Target, the U-box domain of Arabidopsis thaliana U-box domain-containing protein 7: VPPEELRCPISLQLMCDPVIIASGQTYERVCIEKWFSDGHNTCPKTQQQLPHISLTPNNCVKGLIASWCEQNGTQ

Starting antibody Fv: VH: QVQLVQSGAEVKKPGASVKVSCKASGYDFDFYLINWMRQAPGQGLEWMGWILPFSGKTTYADKFQGRVTFTLDTSISTAYMELSRLRSDDTAVYYCARLGPTTLKGGFDYWGQGTLVTVSS VL: DVVMTQSPLSLPVTLGQPASISCRSSQSLLSSDGNTSLHWYLQKPGQSPQLLIYLVSNRASGVPDRFSGSGSGTDFTLKISRVEAEDVGVYYCMQNKQLPPTFGQGTKLEIK

Folding the sequences together gives this model.
């Protein structure tokens, strides 16, 4: 079972394309994009309103996921 | 405004199957787990499993693995629970309840009204 | 599975008096994120359960402030400062720190 910080809070699965949002939380890109496209402007995990909905790749988490997968196999 | 409305009571014979619906409204259906619980007459609550509408991913309690199936019709924001090979001890009120939008660690904040399933010969 | 044990199982109370319900878990409910996944529900006669308290001490929307929750680790308490007639029903604690979510046996609160 992957560490919680490597799993998307929305899908509950290991992320492939982790992105960070204005709250500092990291999500799977397609999941958080759906959340925003449905008209939400809050962080799903913290429920706080966001100042913007821009997405930034989380390359640190992406690297950690790659390392975890190499050591444990693909989920 | 959030509402979960379940299908009506069912009377079934042993060996049959039952399919209970849970129609959601007033919130973004895709992002909340739909949990299923049951309560036998005069007894406590028992979790049966959940389904995540976003992905269709299911988790079933071990006791029900192989007999229960959760499905969705996302076009009408509806979840279904089908329990097969019914026995008399499956007589219970079945509830759906939501959990979300992201954390498994919150409570079930909205519940359906319950569906009585009676299994008798 | 995490076993949830409630006491008392039957709680007759005089209107206007306080009530207290205990819930004990067989394992700690504290997660690494600092949250404790312990929740309380009330099932009034003939109704579905309704969420009263989530994450130990947070009142759900619409729940009167006479209800409070406390506790940590494995020991938790729901308190009603002054019992009203509408508080009659069965109270359940529930954990969802780990699968499967499990409920206590229930505490039936009655007016005596």
């Amino acid at each position: 079972v992957p560490p919680e910080e490597l799993r998307c809070p929305i899908s509950l699965q290991l992320m492939c394309d982790p992105v960070i949002i204005a709250s500092g939380q990291t999500y799977e890109r397609v999941c958080i994009e759906k959340w925003f496209s449905d008209g939400h402007n809050t962080c799903p995990k913290t429920q706080q309103q966001l100042p913007h909905i821009s997405l930034t790749p989380n390359n640190c988490v992406k690297g950690l996921i790659a390392s975890w997968c190499e050591q444990n196999g693909t989920q | 405004q959030v509402q979960l409305v379940q299908s009506g009571a069912e009377v079934k014979k042993p060996g049959a199957s039952v399919k209970v619906s849970c129609k959601a409204s007033g919130y973004d259906f895709d992002f909340y787990l739909i949990n299923w619980m049951r309560q036998a007459p005069g007894q406590g609550l028992e979790w049966m499993g959940w389904i995540l509408p976003f992905s269709g991913k299911t988790t079933y309690a071990d006791k029900f693995q192989g007999r229960v199936t959760f499905t969705l019709d996302t076009s009408i924001s509806t979840a279904y629970m089908e329990l097969s090979r019914l026995r008399s001890d499956d007589t219970a009120v079945y509830y759906c309840a939501r959990l979300g939008p992201t954390t498994l660690k919150g409570g079930f904040d909205y519940w359906g009204q319950g569906t009585l399933v009676t299994v008798s010969s | 599975d995490v076993v949830m044990t409630q006491s008392p199982l039957s709680l007759p109370v005089t209107l206007g008096q306080p009530a207290s319900i205990s819930c004990r878990s067989s394992q700690s409910l504290l997660s690494s994120d600092g949250n404790t996944s312990l929740h309380w529900y009330l099932q009034k006669p003939g109704q579905s359960p309704q969420l009263l308290i989530y994450l130990v001490s947070n009142r759900a929307s619409g729940v009167p402030d006479r209800f409070s929750g406390s506790g940590s680790g494995t020991d938790f308490t729901l308190k009603i400062s002054r019992v009203e007639a509408e508080d009659v029903g069965v109270y359940y604690c529930m954990q969802n720190k780990q699968l499967p979510p499990t409920f206590g046996q229930g505490t039936k609160l009655e007016i005596k």

The site spans target loops around I10, L12 and P44 and a helix bearing K34, W35 and D38. Antibody residues are marked heavy or light and numbered sequentially along each chain; other residues are the target's. All structures and outcomes are computed rather than measured, so read each binding effect as a prediction.

## Candidate 1

What does heavy D30Y + F31Y + G100V + L104F do?

Result: It probably underperforms the start in silico. Heavy Y30 gives up a salt bridge to K34, while heavy Y31 gains hydrogen bonds to D38 and the W35 backbone. Heavy F104 reaches T46, and heavy V100 finds no steady partner. The pose shifts, and no single edit can be blamed.

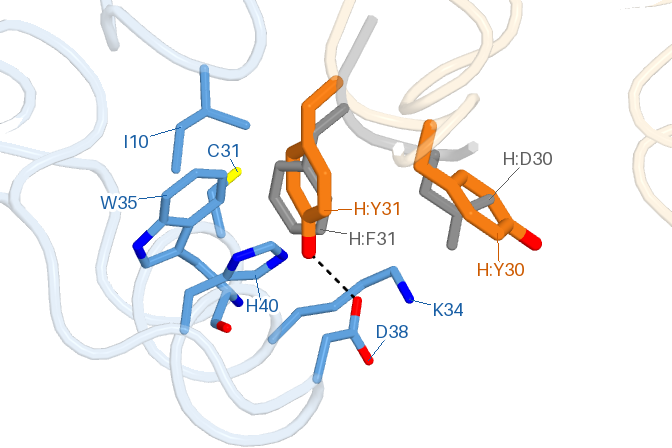
Heavy F31Y + D30Y near target K34, W35 and D38, with old side chains gray, new ones orange and target residues blue. Each close-up shows one of several predicted models, with close polar atoms joined by dashes; the text follows the consensus of the predictions, so the two can differ.

## Candidate 2

Does heavy K105S, in CDR-H3, matter?

Result: Predicted binding is about the same, so the start remains the running best. The salt bridge to E4 disappears, but light S31 and light S32 gain hydrogen bonds to that glutamate, perhaps compensating.

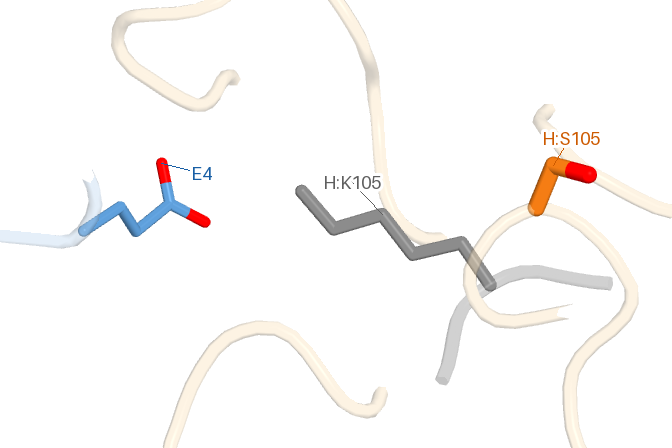
Heavy K105S beside target E4.

## Candidate 3

How does heavy D28S + S55N + G100L + L104M fare?

Result: It outperforms the start in silico and becomes the running best. Heavy S28, in CDR-H1, keeps the hydrogen bond to H40 while removing a negative charge beside D38. Heavy N55 hydrogen-bonds to the S11 backbone, heavy L100 grazes P44 and Q47, and heavy M104 has no lasting contact. Less repulsion and the added bond are plausible reasons, though neither is isolated.

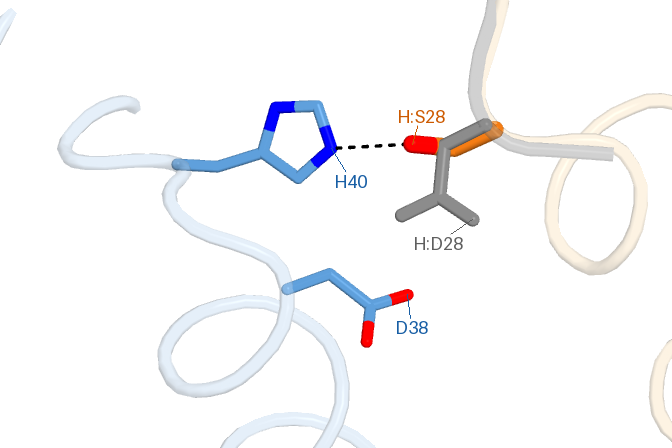
Heavy D28S beside target D38 and H40.

## Candidate 4

What follows from heavy K57L, in CDR-H2?

Result: The edit is expected to help and is carried forward. Lysine only brushes L12, whereas leucine rests against it. A nonpolar neighbor likely suits this hydrophobic target residue better than a charged one.

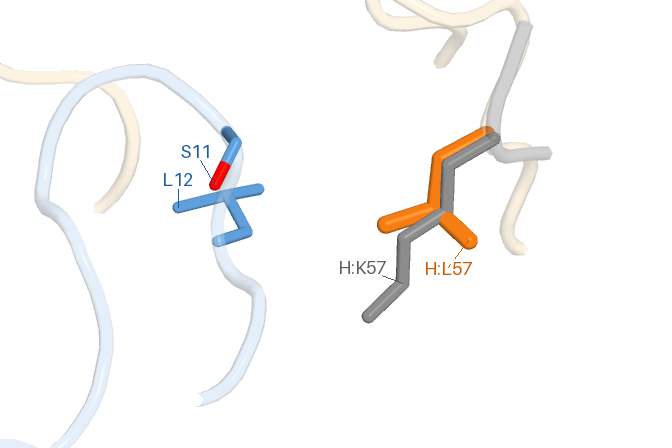
Heavy K57L near target S11 and L12.

## Candidate 5

How does a ring fare in heavy S28Y?

Result: By the model, this candidate is far less likely to bind, and it is dropped. Tyrosine lies against H40 but loses serine's hydrogen bond to it, suggesting that a small polar group fits better here.

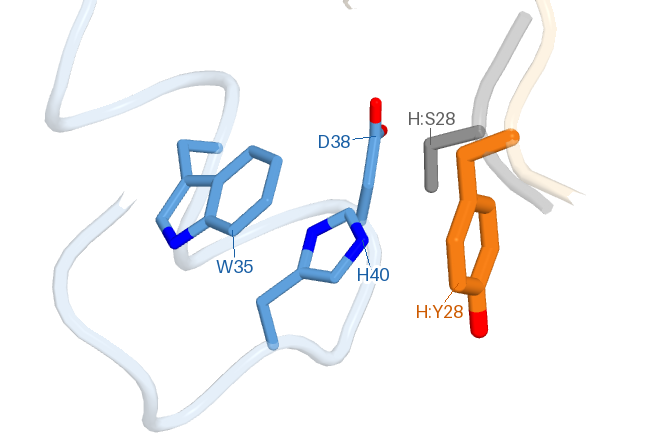
Heavy S28Y near target W35, D38 and H40.

## Candidate 6

What about heavy S28H + L57Y + T102D + T103L?

Result: The set is expected to hurt greatly and is discarded. Beforehand, heavy S28 bonds to H40, heavy L57 meets L12 and heavy T102 meets K45, while heavy T103 has no steady partner. Afterward the antibody cannot be placed reliably, so contacts cannot explain the loss.

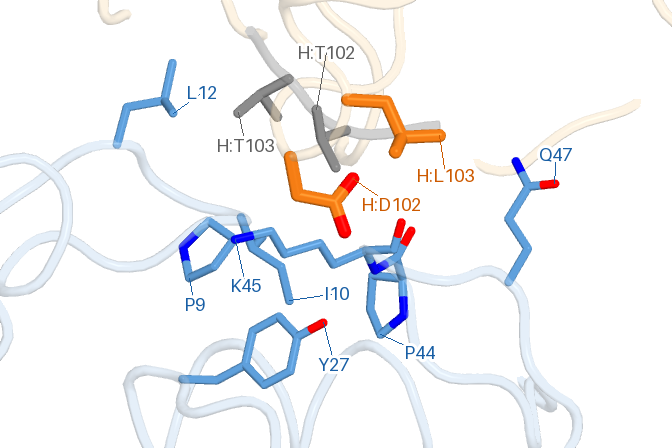
Heavy T102D + T103L with target P9, I10, P44 and K45.

## Candidate 7

What does heavy P101V do in CDR-H3?

Result: It outperforms the running best in silico by a wide margin and replaces it. Proline has no stable contact in the preceding design, whereas valine nestles against I10 and L12, probably burying their nonpolar surfaces. Heavy S28 also gains a hydrogen bond to D38, and heavy L100 reaches W35.

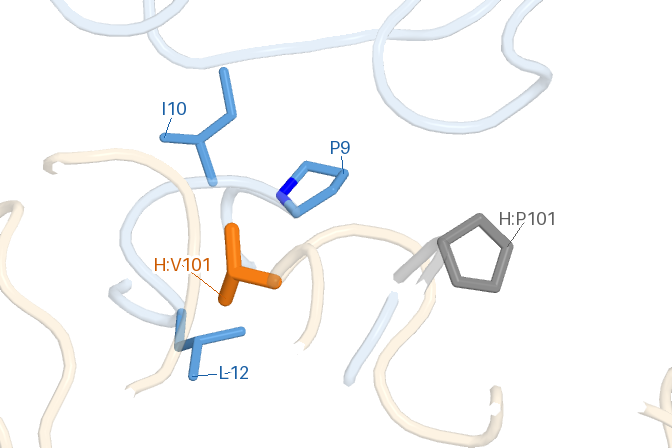
Heavy P101V near target P9, I10 and L12, with the old binder laid onto the new pose.

## Candidate 8

How does heavy L100K + T103Q + M104L + light K97L compare?

Result: It underperforms badly in silico and is set aside. Heavy K100 loses leucine's packing against W35 and Q47, a possible cause, though the edits are not separated. Heavy Q103 gains a hydrogen bond to the K45 backbone, heavy L104 keeps contact with L12, and light L97 remains without a steady partner.

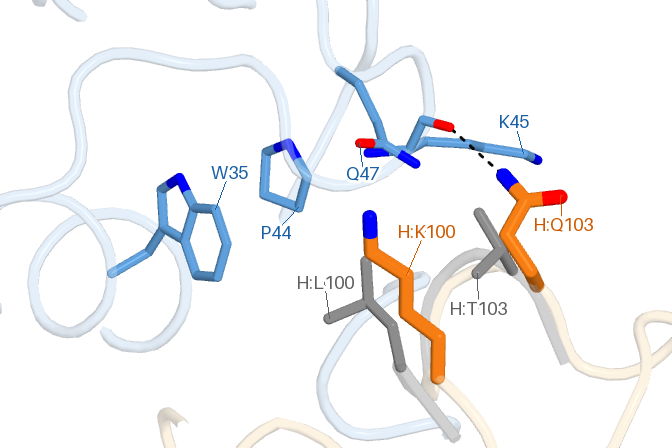
Heavy L100K + T103Q near target W35, K45 and Q47.

## Candidate 9

What happens with heavy T102Y?

Result: A large loss in binding is predicted, so threonine stays. Tyrosine adds hydrogen bonds to Q47 and the backbones of P9 and K45, but gives up I10. Elsewhere, heavy L57 leaves L12, heavy L100 leaves W35, and heavy S28 loses D38. Accommodating the ring seems to cost more than its new bonds repay.

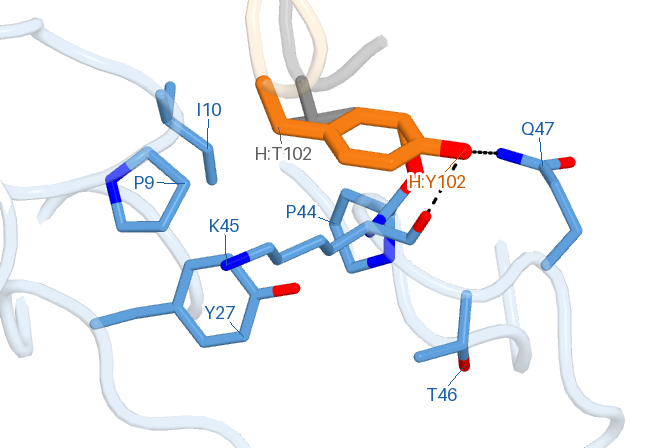
Heavy T102Y among target P9, I10, P44, K45 and Q47.

## Candidate 10

What is the effect of heavy F31N, in CDR-H1?

Result: Binding becomes far less likely, by the model, and the edit is rejected. Phenylalanine lies across I10, K34 and W35, linking loop and helix. A small polar asparagine presumably cannot cover that surface, though the new pose is too uncertain to interpret.

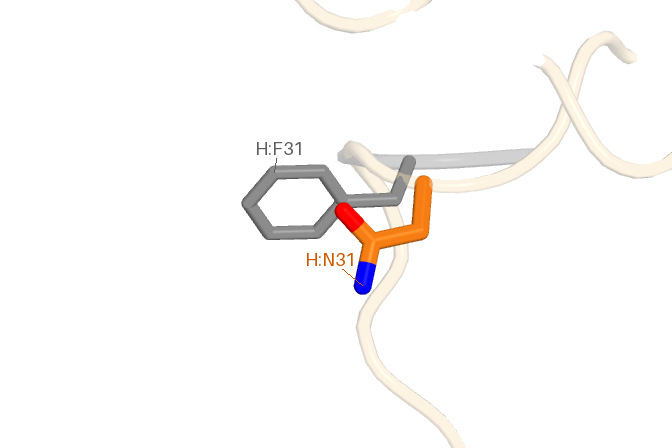
Heavy F31N, with the old binder laid onto the new pose and no target residue close enough to draw.

## Candidate 11

And heavy L52Q, in CDR-H2?

Result: It is expected to hurt considerably, so leucine stays. Glutamine keeps contact with L12 and hydrogen-bonds to the I10 backbone, but no longer packs against S11. Heavy F54 also loses K34, and heavy L57 loses L12. The polar amide may unsettle this loop's nonpolar face.

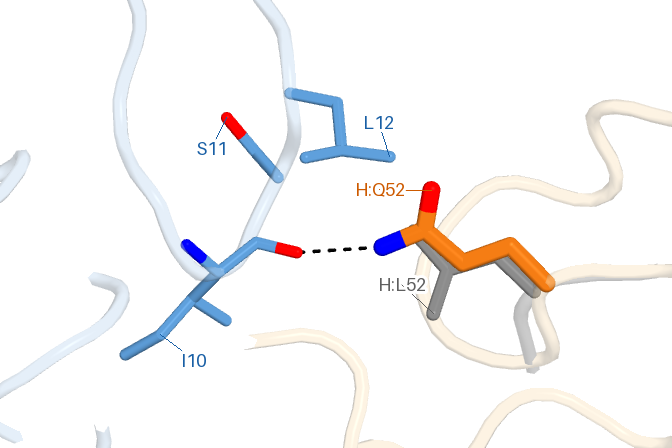
Heavy L52Q beside target I10, S11 and L12.

## Candidate 12

What does the larger side chain of heavy V101F bring?

Result: It falls far behind the running best in silico and is not kept. Phenylalanine meets Q47 instead of I10 and L12, the pose shifts, and heavy D30 and heavy F54 both lose K34. The ring is probably too large for valine's niche.

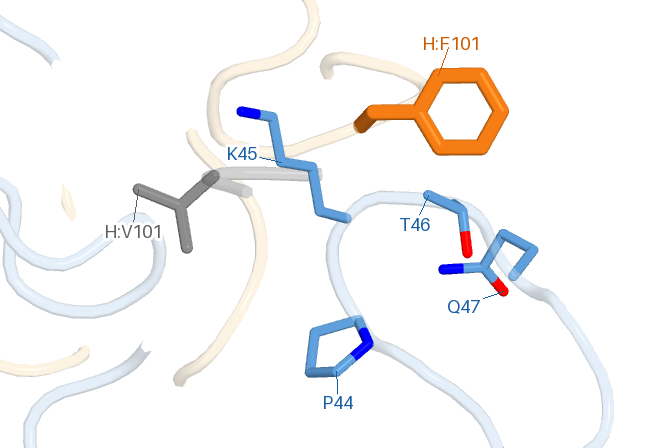
Heavy V101F near target P44 and Q47, with the old binder laid onto the new pose.

## Candidate 13

Where does heavy S28T + F54V + L100M + T102V land?

Result: By the model, it is much less likely to bind, and the running best stands. Heavy V54 loses the ring's packing against I10, C31 and K34. Heavy T28 loses the hydrogen bond to H40, and heavy V102 the one to the P44 backbone, while heavy M100 retains W35 and Q47. The K34 salt bridge also goes, leaving several possible causes.

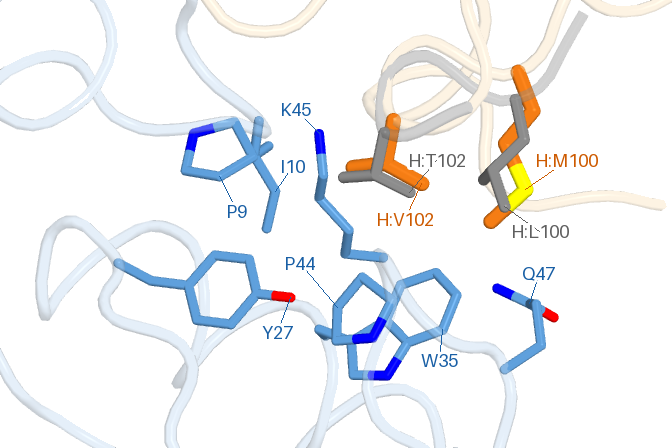
Heavy T102V + L100M near target I10, W35, P44 and Q47.

## Candidate 14

What comes of removing a charge with heavy D30T?

Result: The edit is expected to hurt, so aspartate stays. Threonine only skims K34 and D38, and heavy S28 loses its bond to D38. The missing charge pairing with K34 may contribute.

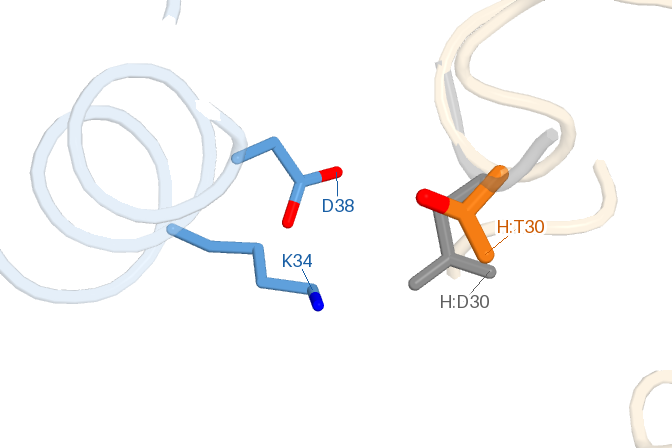
Heavy D30T beside target K34 and D38.

## Candidate 15

How does heavy T103Y, in CDR-H3, perform?

Result: It underperforms in silico and is dropped. Threonine grazes P44, K45 and Q47, and tyrosine only K45. Such marginal contacts do not explain the difference.

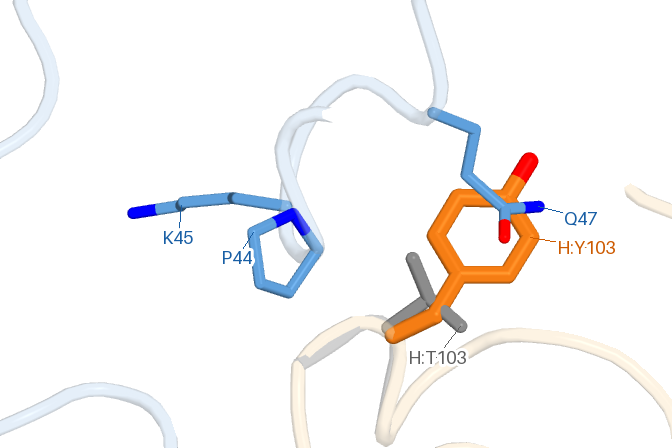
Heavy T103Y near target P44, K45 and Q47.

## Candidate 16

What does trimming a side chain with heavy T102A do?

Result: The candidate roughly ties in silico, and the running best is retained. Alanine keeps P9, P44 and K45 but loses I10 and the hydrogen bond to the P44 backbone, suggesting that the hydroxyl is dispensable. The heavy D30 salt bridge vanishes too, so its loss alone may not explain candidate 14.

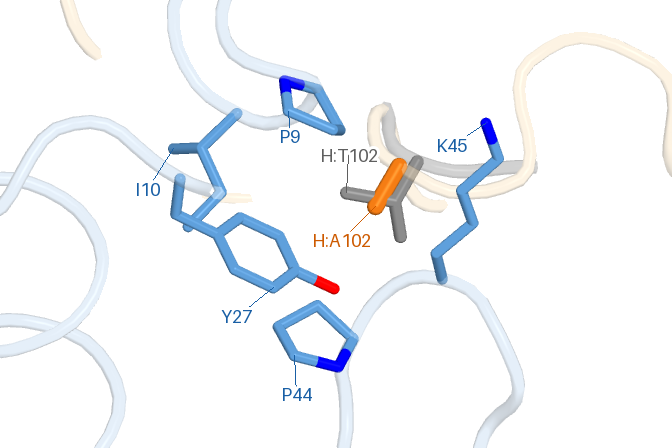
Heavy T102A among target P9, I10, P44 and K45.

## What the target wants

The overall best is candidate 7, carrying heavy D28S + S55N + K57L + G100L + P101V + L104M. It far outperforms the start in silico, with a confidently predicted interface.

Its sequence: VH: QVQLVQSGAEVKKPGASVKVSCKASGYSFDFYLINWMRQAPGQGLEWMGWILPFNGLTTYADKFQGRVTFTLDTSISTAYMELSRLRSDDTAVYYCARLLVTTMKGGFDYWGQGTLVTVSS VL: DVVMTQSPLSLPVTLGQPASISCRSSQSLLSSDGNTSLHWYLQKPGQSPQLLIYLVSNRASGVPDRFSGSGSGTDFTLKISRVEAEDVGVYYCMQNKQLPPTFGQGTKLEIK

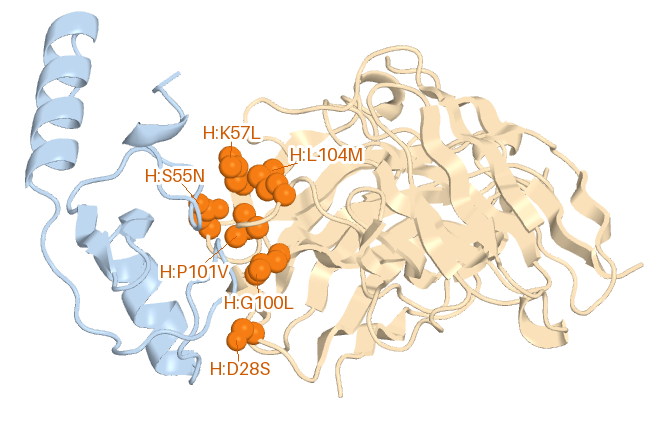
The final complex, with the target pale blue, the binder pale orange and side chains that differ from the start as orange spheres.

The predictions favor nonpolar cover for the target's I10 to L12 loop, supplied by heavy L52, heavy L57 and a compact heavy V101, with heavy W50 and heavy M104 alongside. The rings of heavy F31 and heavy F54 span loop and helix, and heavy L100 meets W35, although the latter two are varied only in groups.

Near the helix, they favor a small hydrogen-bonding heavy S28 facing D38 and H40, and an acidic heavy D30 facing K34. Heavy position 102 does best small, as threonine or alanine. They disfavor bulky aromatics at heavy 28, 101, 102 and 103, and polar amides at heavy 31 and 52. Extra hydrogen bonds are not expected to help when they come at the expense of the surrounding packing.